Scientist: The surface this binder covers, on a Chloroflexota monooxygenase, is a helical stretch with the loop and strand that follow it. The binder is a 76-residue minibinder.

The target is: MSDMLLQLNFKYNVTSAEYEGAVSPLADQFAAVPGLRWKIWMINETESEAGGIYLFEDEASLKALLESELAAGVMAHPALSDFSVKTFAVMDALTVVTRGPVG

The starting design is: SAEELALILLEKAEEAVKILVKAAGKDGNIAKIIDAVRKYMEKKLKEIFADDADEETKEKVAKIFRRTLRRLRKLL

This is the structural model for those sequences.
Amino acid sequence: MSDMLLQLNFKYNVTSAEYEGAVSPLADQFAAVPGLRWKIWMINETESEAGGIYLFEDEASLKALLESELAAGVMAHPALSDFSVKTFAVMDALTVVTRGPVG
Amino acid sequence: SAEELALILLEKAEEAVKILVKAAGKDGNIAKIIDAVRKYMEKKLKEIFADDADEETKEKVAKIFRRTLRRLRKLL
């Protein structure tokens, strides 16, 4: 079964240092998300944009995150706006050719 | 202020439900999304009002919260 990707990005209206301080405690919570194989945490300080690319082992696990209190806390946070939430299946054969970290 | 922050969070919560429902798609569990956001909001409102707001303000916000939840449950 194909792995699933979540692209979840947003703008933040605090300083980049304040953003990092606020999200650093969440890393352990994300590490414990069932079915999450990895998350790449992303930031563009120039644009005050951040987010992540998440690899889930299946669609059900990705959906469970979207239905969780963890996601609710991110999406309802007053410092965050302009959310972009997109899901993709991994194109397995092409990803293997370019050595993408899927499996 | 506590009241102002609470009202902002309620607006964010309503928008959060809409975005999450769209992202989870047809097979998403809308009731779970609403419940997750409700639980998050209850925790945050308790934190915001811990010894910092009068009872009139707390009741005003509670009314708005209940109305927000009623609107969201119409998505079911």
């Amino acid at each position: 079964m194909s792995d699933m990707l979540l692209q979840l990005n947003f703008k933040y209206n605090v300083t980049s240092a304040e953003y990092e301080g606020a999200v650093s405690p969440l890393a352990d919570q994300f590490a414990a998300v069932p079915g999450l194989r990895w998350k790449i945490w992303m930031i563009n300080e120039t644009e005050s944009e951040a987010g992540g690319i998440y690899l889930f082992e299946d669609e059900a696990s990705l959906k469970a995150l979207l239905e969780s209190e963890l996601a609710a806390g991110v999406m309802a946070h007053p410092a965050l706006s302009d959310f972009s939430v997109k899901t993709f299946a991994v194109m397995d054969a092409l990803t293997v050719v370019t050595r993408g970290p899927v499996g | 202020s506590a009241e102002e922050l609470a009202l902002i969070l309620l607006e964010k919560a309503e928008e959060a439900v809409k975005i999450l429902v769209k992202a989870a798609g047809k097979d998403g569990n809308i009731a779970k999304i609403i419940d997750a956001v409700r639980k998050y909001m209850e925790k945050k409102l308790k934190e915001i009002f811990a010894d910092d707001a009068d009872e009139e303000t707390k009741e005003k916000v509670a009314k708005i919260f209940r109305r927000t939840l009623r609107r969201l449950r119409k998505l079911l």

Colleague: The binder's first helix lies over the target's Leu66, Met75, Pro78 and Val85, and its second runs along the target's Glu67, Glu69 and Ala72. Every structure and outcome here is computed, with no experiment behind it. Each mutant is compared with the baseline, the best design so far.

Scientist: Binder Leu72, in helix 3, has no steady target contact. Is L72F predicted to bind more poorly than the start?

Colleague: No, predicted binding is comparable, and the start remains the baseline. Phenylalanine finds no partner either, presumably being too far away.

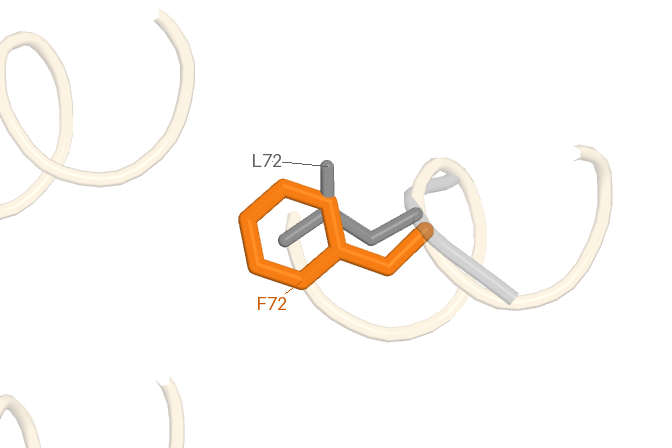
Binder mutation L72F, with the old side chain gray and the new orange; target residues, blue in close-ups, are too distant to appear here. Here and below, any dashes link polar atoms that lie close in one sampled model; the text goes by what most predictions agree on, which may be fewer bonds.

Scientist: Binder Val37, in helix 2, rests against the target's Ala72. Does V37M strengthen the modelled hold?

Colleague: Yes, predicted binding strengthens, and this becomes the baseline. Methionine touches both Ala72 and Ala76 of the target, although binder Ala16 loses target Ala76 and binder Ile19 loses target Phe83. A longer, flexible nonpolar chain probably covers these small alanines better.

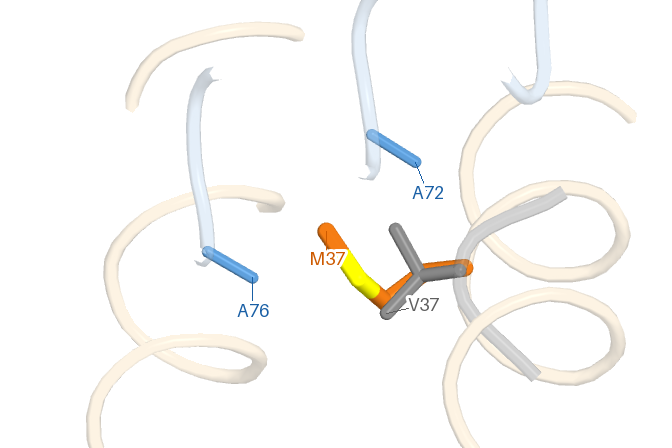
V37M beside the target's Ala72 and Ala76.

Scientist: Binder Ala13, in helix 1, grazes target Ala76, and Lys32, in helix 2, lies against target Glu67. Tell me what A13D/K32R does to predicted affinity.

Colleague: It lowers it sharply in the prediction. No reliable pose emerges, so contacts cannot explain why. A carboxylate beside a nonpolar patch could be costly, but this mutant doesn't separate the two mutations.

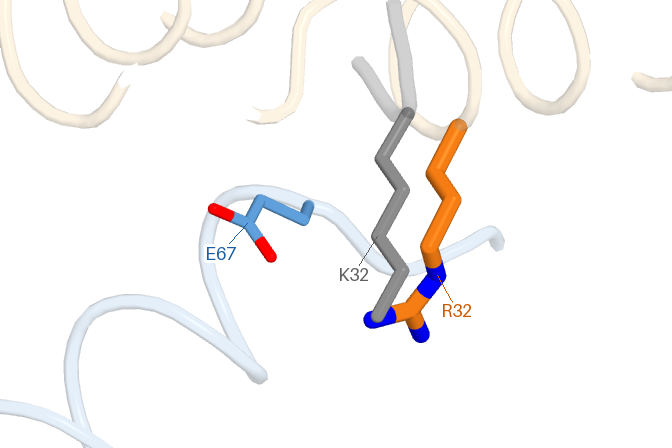
K32R near target Glu67, with the mutant laid onto the earlier design's pose.

Scientist: Binder Lys44, in helix 2, makes no lasting target contact. Is K44F expected to bind less well than the baseline?

Colleague: No, about equally in the prediction, so lysine stays. The ring only brushes target Pro78, probably too lightly to matter, while contacts elsewhere are both gained and lost.

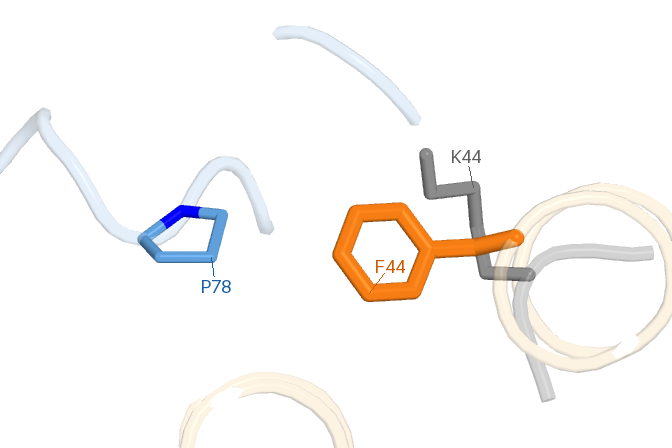
K44F with the target's Pro78.

Scientist: Asp27, in the binder's loop, just reaches target Lys63. Does D27T tighten predicted binding?

Colleague: No, computed binding stays roughly where it was, and the baseline stands. Threonine hydrogen-bonds to that lysine, but contacts with target Pro78 and Glu69 drop away elsewhere, perhaps offsetting it.

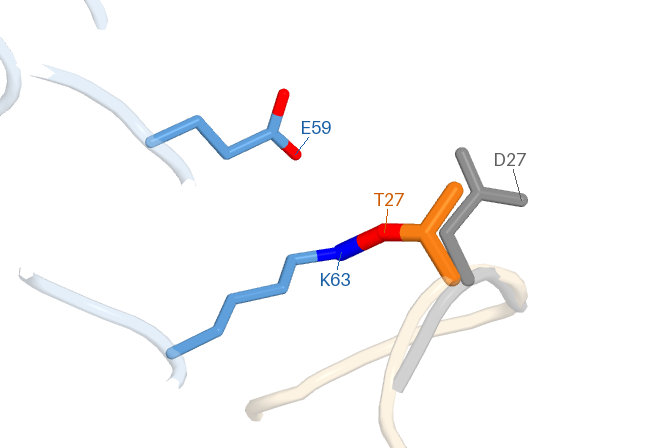
D27T with the target's Glu59 and Lys63.

Scientist: And what does D27N, at that same glancing contact, do to computed affinity?

Colleague: It leaves predicted affinity essentially unchanged and isn't kept. Asparagine still skims target Lys63, with the same losses elsewhere as threonine. The negative charge appears dispensable.

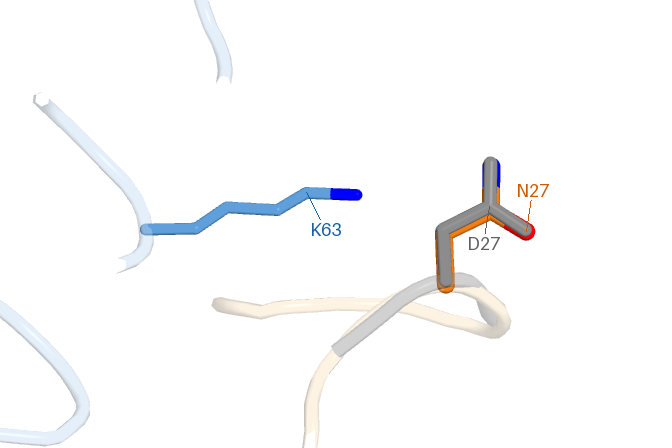
D27N beside the target's Lys63.

Scientist: Binder Leu20, in helix 1, sits on target Leu66 and Met75, while the binder's loop Gly28 grazes target Lys63 and Glu67. Is L20Y/G28D predicted to bind more poorly?

Colleague: Yes, far more poorly in the model. Tyrosine keeps leucine's partners and adds packing and a backbone hydrogen bond at target Ala71, while aspartate has no steady contact. Binder Ala24 and Asn29 lose their backbone hydrogen bonds to target Lys63 and Glu67. Either the bulky ring or the loss of flexible glycine might displace the loop.

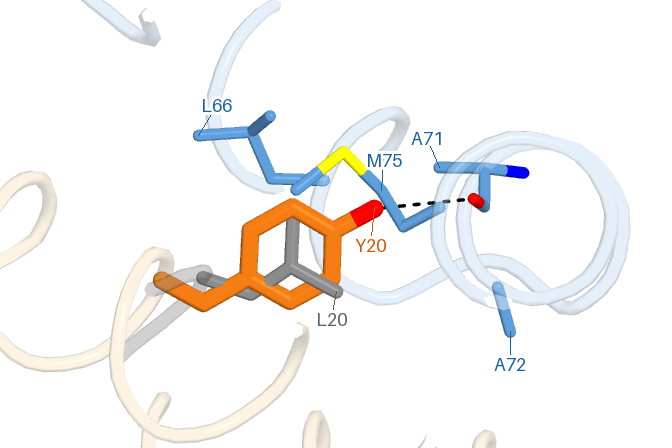
L20Y among the target's Leu66, Ala71, Ala72 and Met75.

Scientist: Binder Lys12, in helix 1, lies along target Ala76, His77 and Pro78 and hydrogen-bonds to the backbone of target Leu80. Does K12L strengthen the modelled grip?

Colleague: No, predicted binding gets much weaker, with no dependable pose. Leucine's side chain cannot donate a hydrogen bond, so lysine's reach to that backbone probably helps anchor the helix.

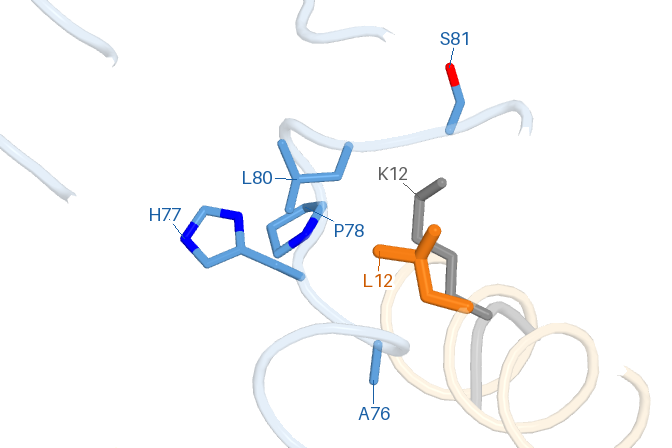
K12L laid onto the earlier design's pose, near target Ala76, His77, Pro78 and Leu80.

Scientist: Back to binder Asp27 and its light touch on target Lys63. What does D27R do to predicted affinity?

Colleague: Computed affinity is about the same, so aspartate stays. Arginine also only skims that lysine, and binder Leu9 loses target Pro78. Tolerance of a reversed charge suggests a peripheral position.

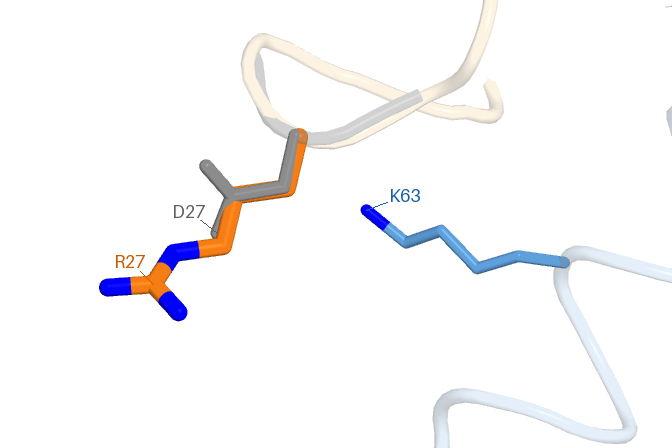
D27R beside the target's Lys63.

Scientist: Binder Gly28 brushes target Lys63 and Glu67, and Ile33, in helix 2, leans on that glutamate. Is G28A/I33R expected to bind worse than the baseline?

Colleague: Yes, the prediction is far worse. Arginine touches target Leu66 and Glu67 without a salt bridge, and alanine makes no steady contact. Binder Ala24 loses its hydrogen bond, and binder Ile19 loses target Val85. Both mutants replacing Gly28 fare badly, hinting that the loop needs glycine, but each carries another mutation.

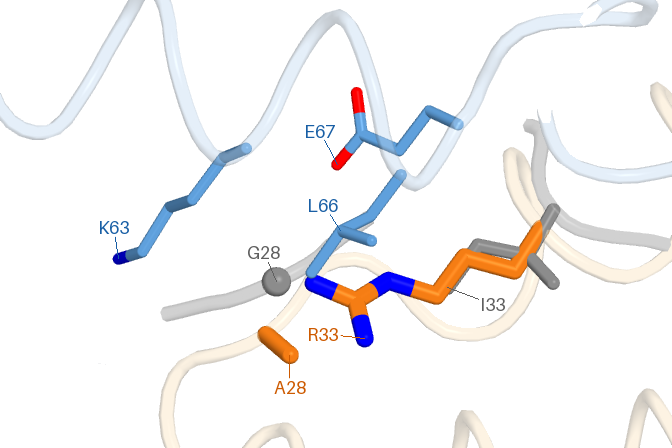
G28A/I33R with the target's Lys63, Leu66 and Glu67.

Scientist: In helix 2, binder Ala36 meets target Ser68 and Glu69, and binder Tyr40 covers target Ala72, Gly73 and Ala76. Does A36S/Y40V strengthen predicted binding?

Colleague: Yes, modelled binding is stronger, and both join V37M in the baseline. Serine keeps alanine's contacts and hydrogen-bonds to the backbone of target Glu67, which binder Asn29 now also presses against. Valine sits on target Glu69, Ala72 and Gly73. The hydroxyl may secure the helix, or the smaller valine may seat it better; neither is tested alone.

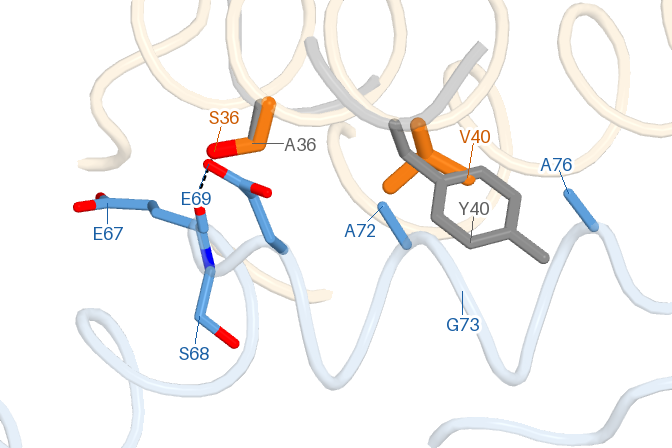
A36S/Y40V against the target's Glu67, Ser68, Glu69, Ala72, Gly73 and Ala76.

Scientist: Binder Met37 spans target Ala72 and Ala76. Tell me what the reversal, M37V, does to modelled affinity.

Colleague: It lowers predicted affinity, so methionine stays. Valine reaches only target Ala72, and binder Ser36 loses target Ser68. That supports the idea that methionine's length matters in both backgrounds.

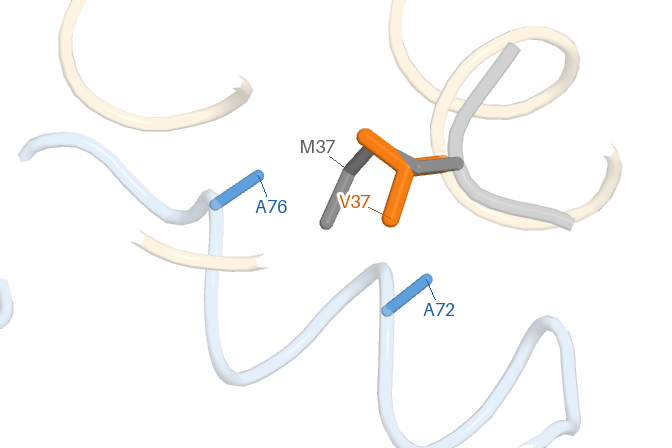
M37V beside the target's Ala72 and Ala76.

Scientist: Binder Lys12 now touches target Pro78 and bonds to the target's Leu80 backbone; Ala16, also in helix 1, rests on target Met75. Is K12T/A16I predicted to bind more weakly?

Colleague: Yes, much more weakly in the prediction, and there is no trustworthy pose to inspect. Threonine is probably too short for lysine's hydrogen bond, and isoleucine may crowd the methionine. Either could be responsible.

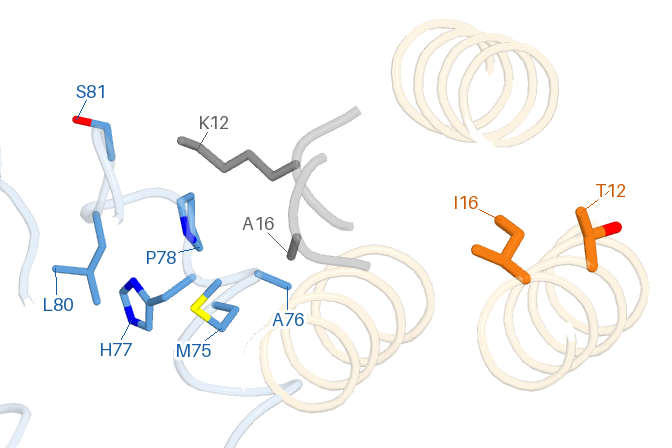
K12T/A16I laid onto the earlier design's pose, near target Met75, Ala76, Pro78 and Leu80.

Scientist: The backbone of binder Ala24, in helix 1, hydrogen-bonds to target Lys63, and binder Ile33 contacts target Glu67. Does A24I/I33V improve the computed hold?

Colleague: No, predicted binding hardly moves, and neither is kept. Both contacts survive, and the new isoleucine also reaches target Leu66. The extra packing may add little, or be offset by the smaller valine.

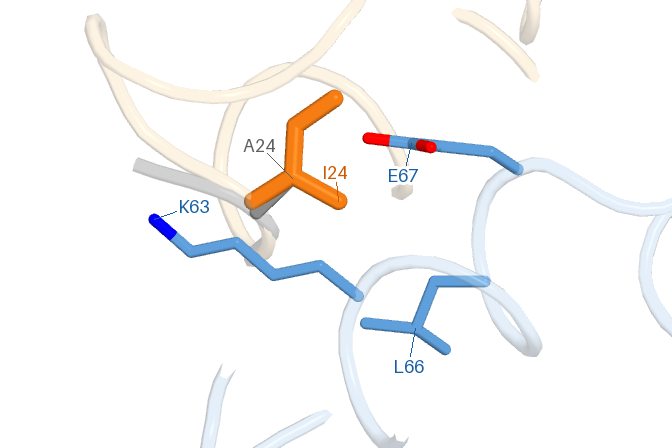
A24I with the target's Lys63, Leu66 and Glu67.

Scientist: Binder Ala16 sits against target Met75. What does A16Y do to expected affinity?

Colleague: Predicted affinity falls steeply. Tyrosine touches target Met75, Ala76 and Phe83, but binder Lys12, Leu20 and Met37 lose target Pro78, Leu66 and Ala76, respectively. The ring probably acts as a wedge, gaining contacts at its neighbours' expense.

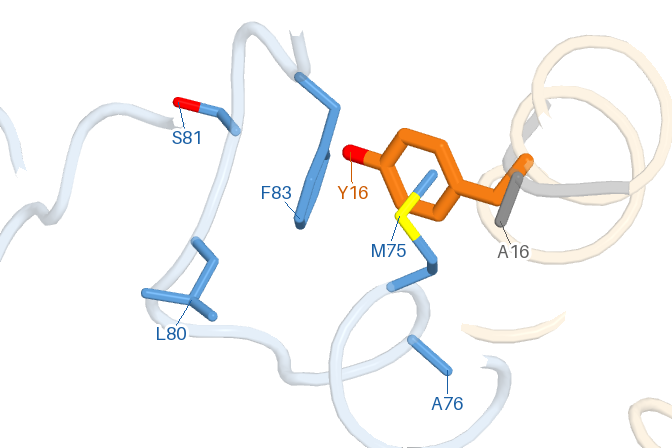
A16Y among the target's Met75, Ala76, Leu80, Ser81 and Phe83.

Scientist: In the binder's loop, Asp27 grazes target Lys63, while Asn29 lies against target Glu67 and bonds to it through its own backbone. Is D27G/N29D predicted to bind more poorly?

Colleague: No, modelled binding is comparable, and the baseline stands. Those contacts all persist, plausibly because a backbone hydrogen bond doesn't require a particular side chain.

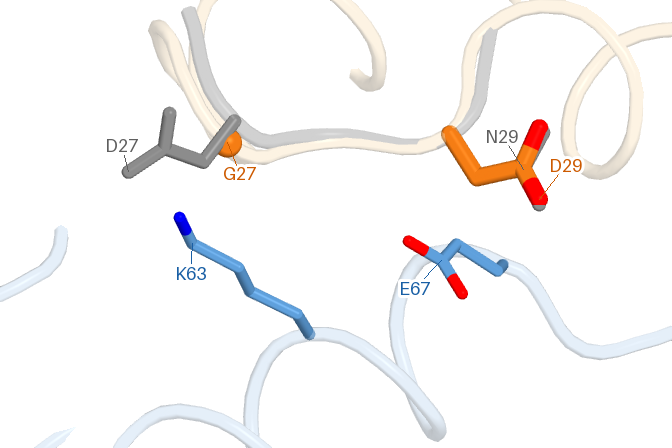
D27G/N29D with the target's Lys63 and Glu67.

Scientist: In helix 2, binder Lys32 rests on target Glu67, and binder Lys43 forms a salt bridge with target Glu69. Does K32R/K43R strengthen predicted binding?

Colleague: No, computed binding stays about level, so the lysines remain. Binder Arg43 keeps its bridge and Arg32 adds one to target Glu67, though binder Asn29 loses its packing there. Surface salt bridges often gain little because water competes. This tolerance also points toward A13D in the earlier A13D/K32R result, although the background differs.

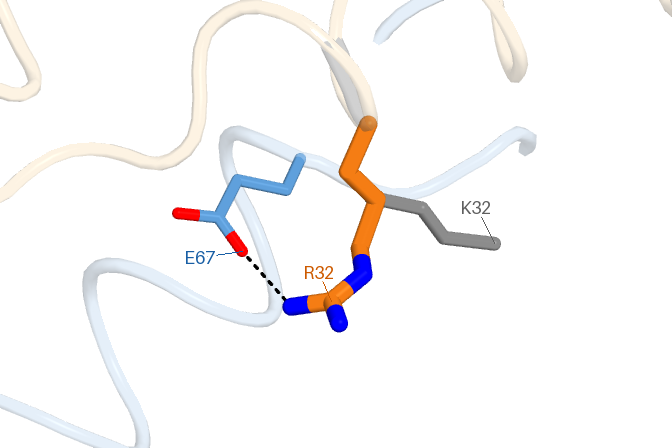
K32R beside the target's Glu67.

Scientist: Binder Lys44 still has no steady partner on the target. What does K44F do to predicted affinity on this baseline?

Colleague: It leaves it about unchanged in the model and isn't adopted. Phenylalanine makes no lasting contact either, suggesting this position lies outside the useful interface.

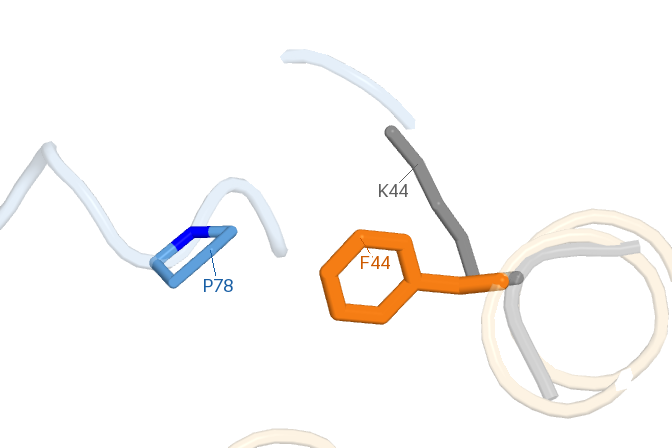
K44F with the target's Pro78.

Scientist: Which design comes out best overall?

Colleague: The one carrying A36S/V37M/Y40V, which has a confidently modelled interface and is predicted to bind better than the start.

Its sequence is: SAEELALILLEKAEEAVKILVKAAGKDGNIAKIIDSMRKVMEKKLKEIFADDADEETKEKVAKIFRRTLRRLRKLL

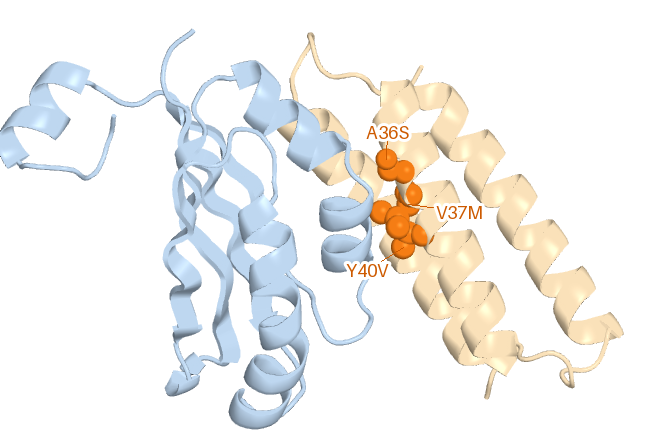
The whole final complex, target pale blue and binder pale orange, with the side chains changed by A36S/V37M/Y40V as orange spheres.

Scientist: So what does this target want from a binder?

Colleague: On the binder's first helix, the predictions favor Lys12, a long hydrogen-bond donor reaching the target's Leu80 backbone, and a small Ala16 against target Met75. Nonpolar Ile19, Leu20 and Ala23 on that helix cover the target's Leu66, Met75 and Val85. Backbone hydrogen bonds from binder Ala24 and Asn29 hold target Lys63 and Glu67.

On the second helix, they favor a long nonpolar Met37 across target Ala72 and Ala76, the best-isolated gain, and the compact pair Ser36 and Val40. Binder Lys32, Ile33, Lys39 and Lys43 meet the target's Glu67 and Glu69, with arginines at 32 and 43 serving about equally.

They disfavor removing the binder's Lys12 or putting a bulky ring at its position 16. Charge at binder positions 13 or 33, tyrosine at 20 and replacing Gly28 are suspect, though only from paired mutations. The changes tried at binder positions 27, 44 and 72 make little predicted difference, and a new contact is worth judging by what it displaces.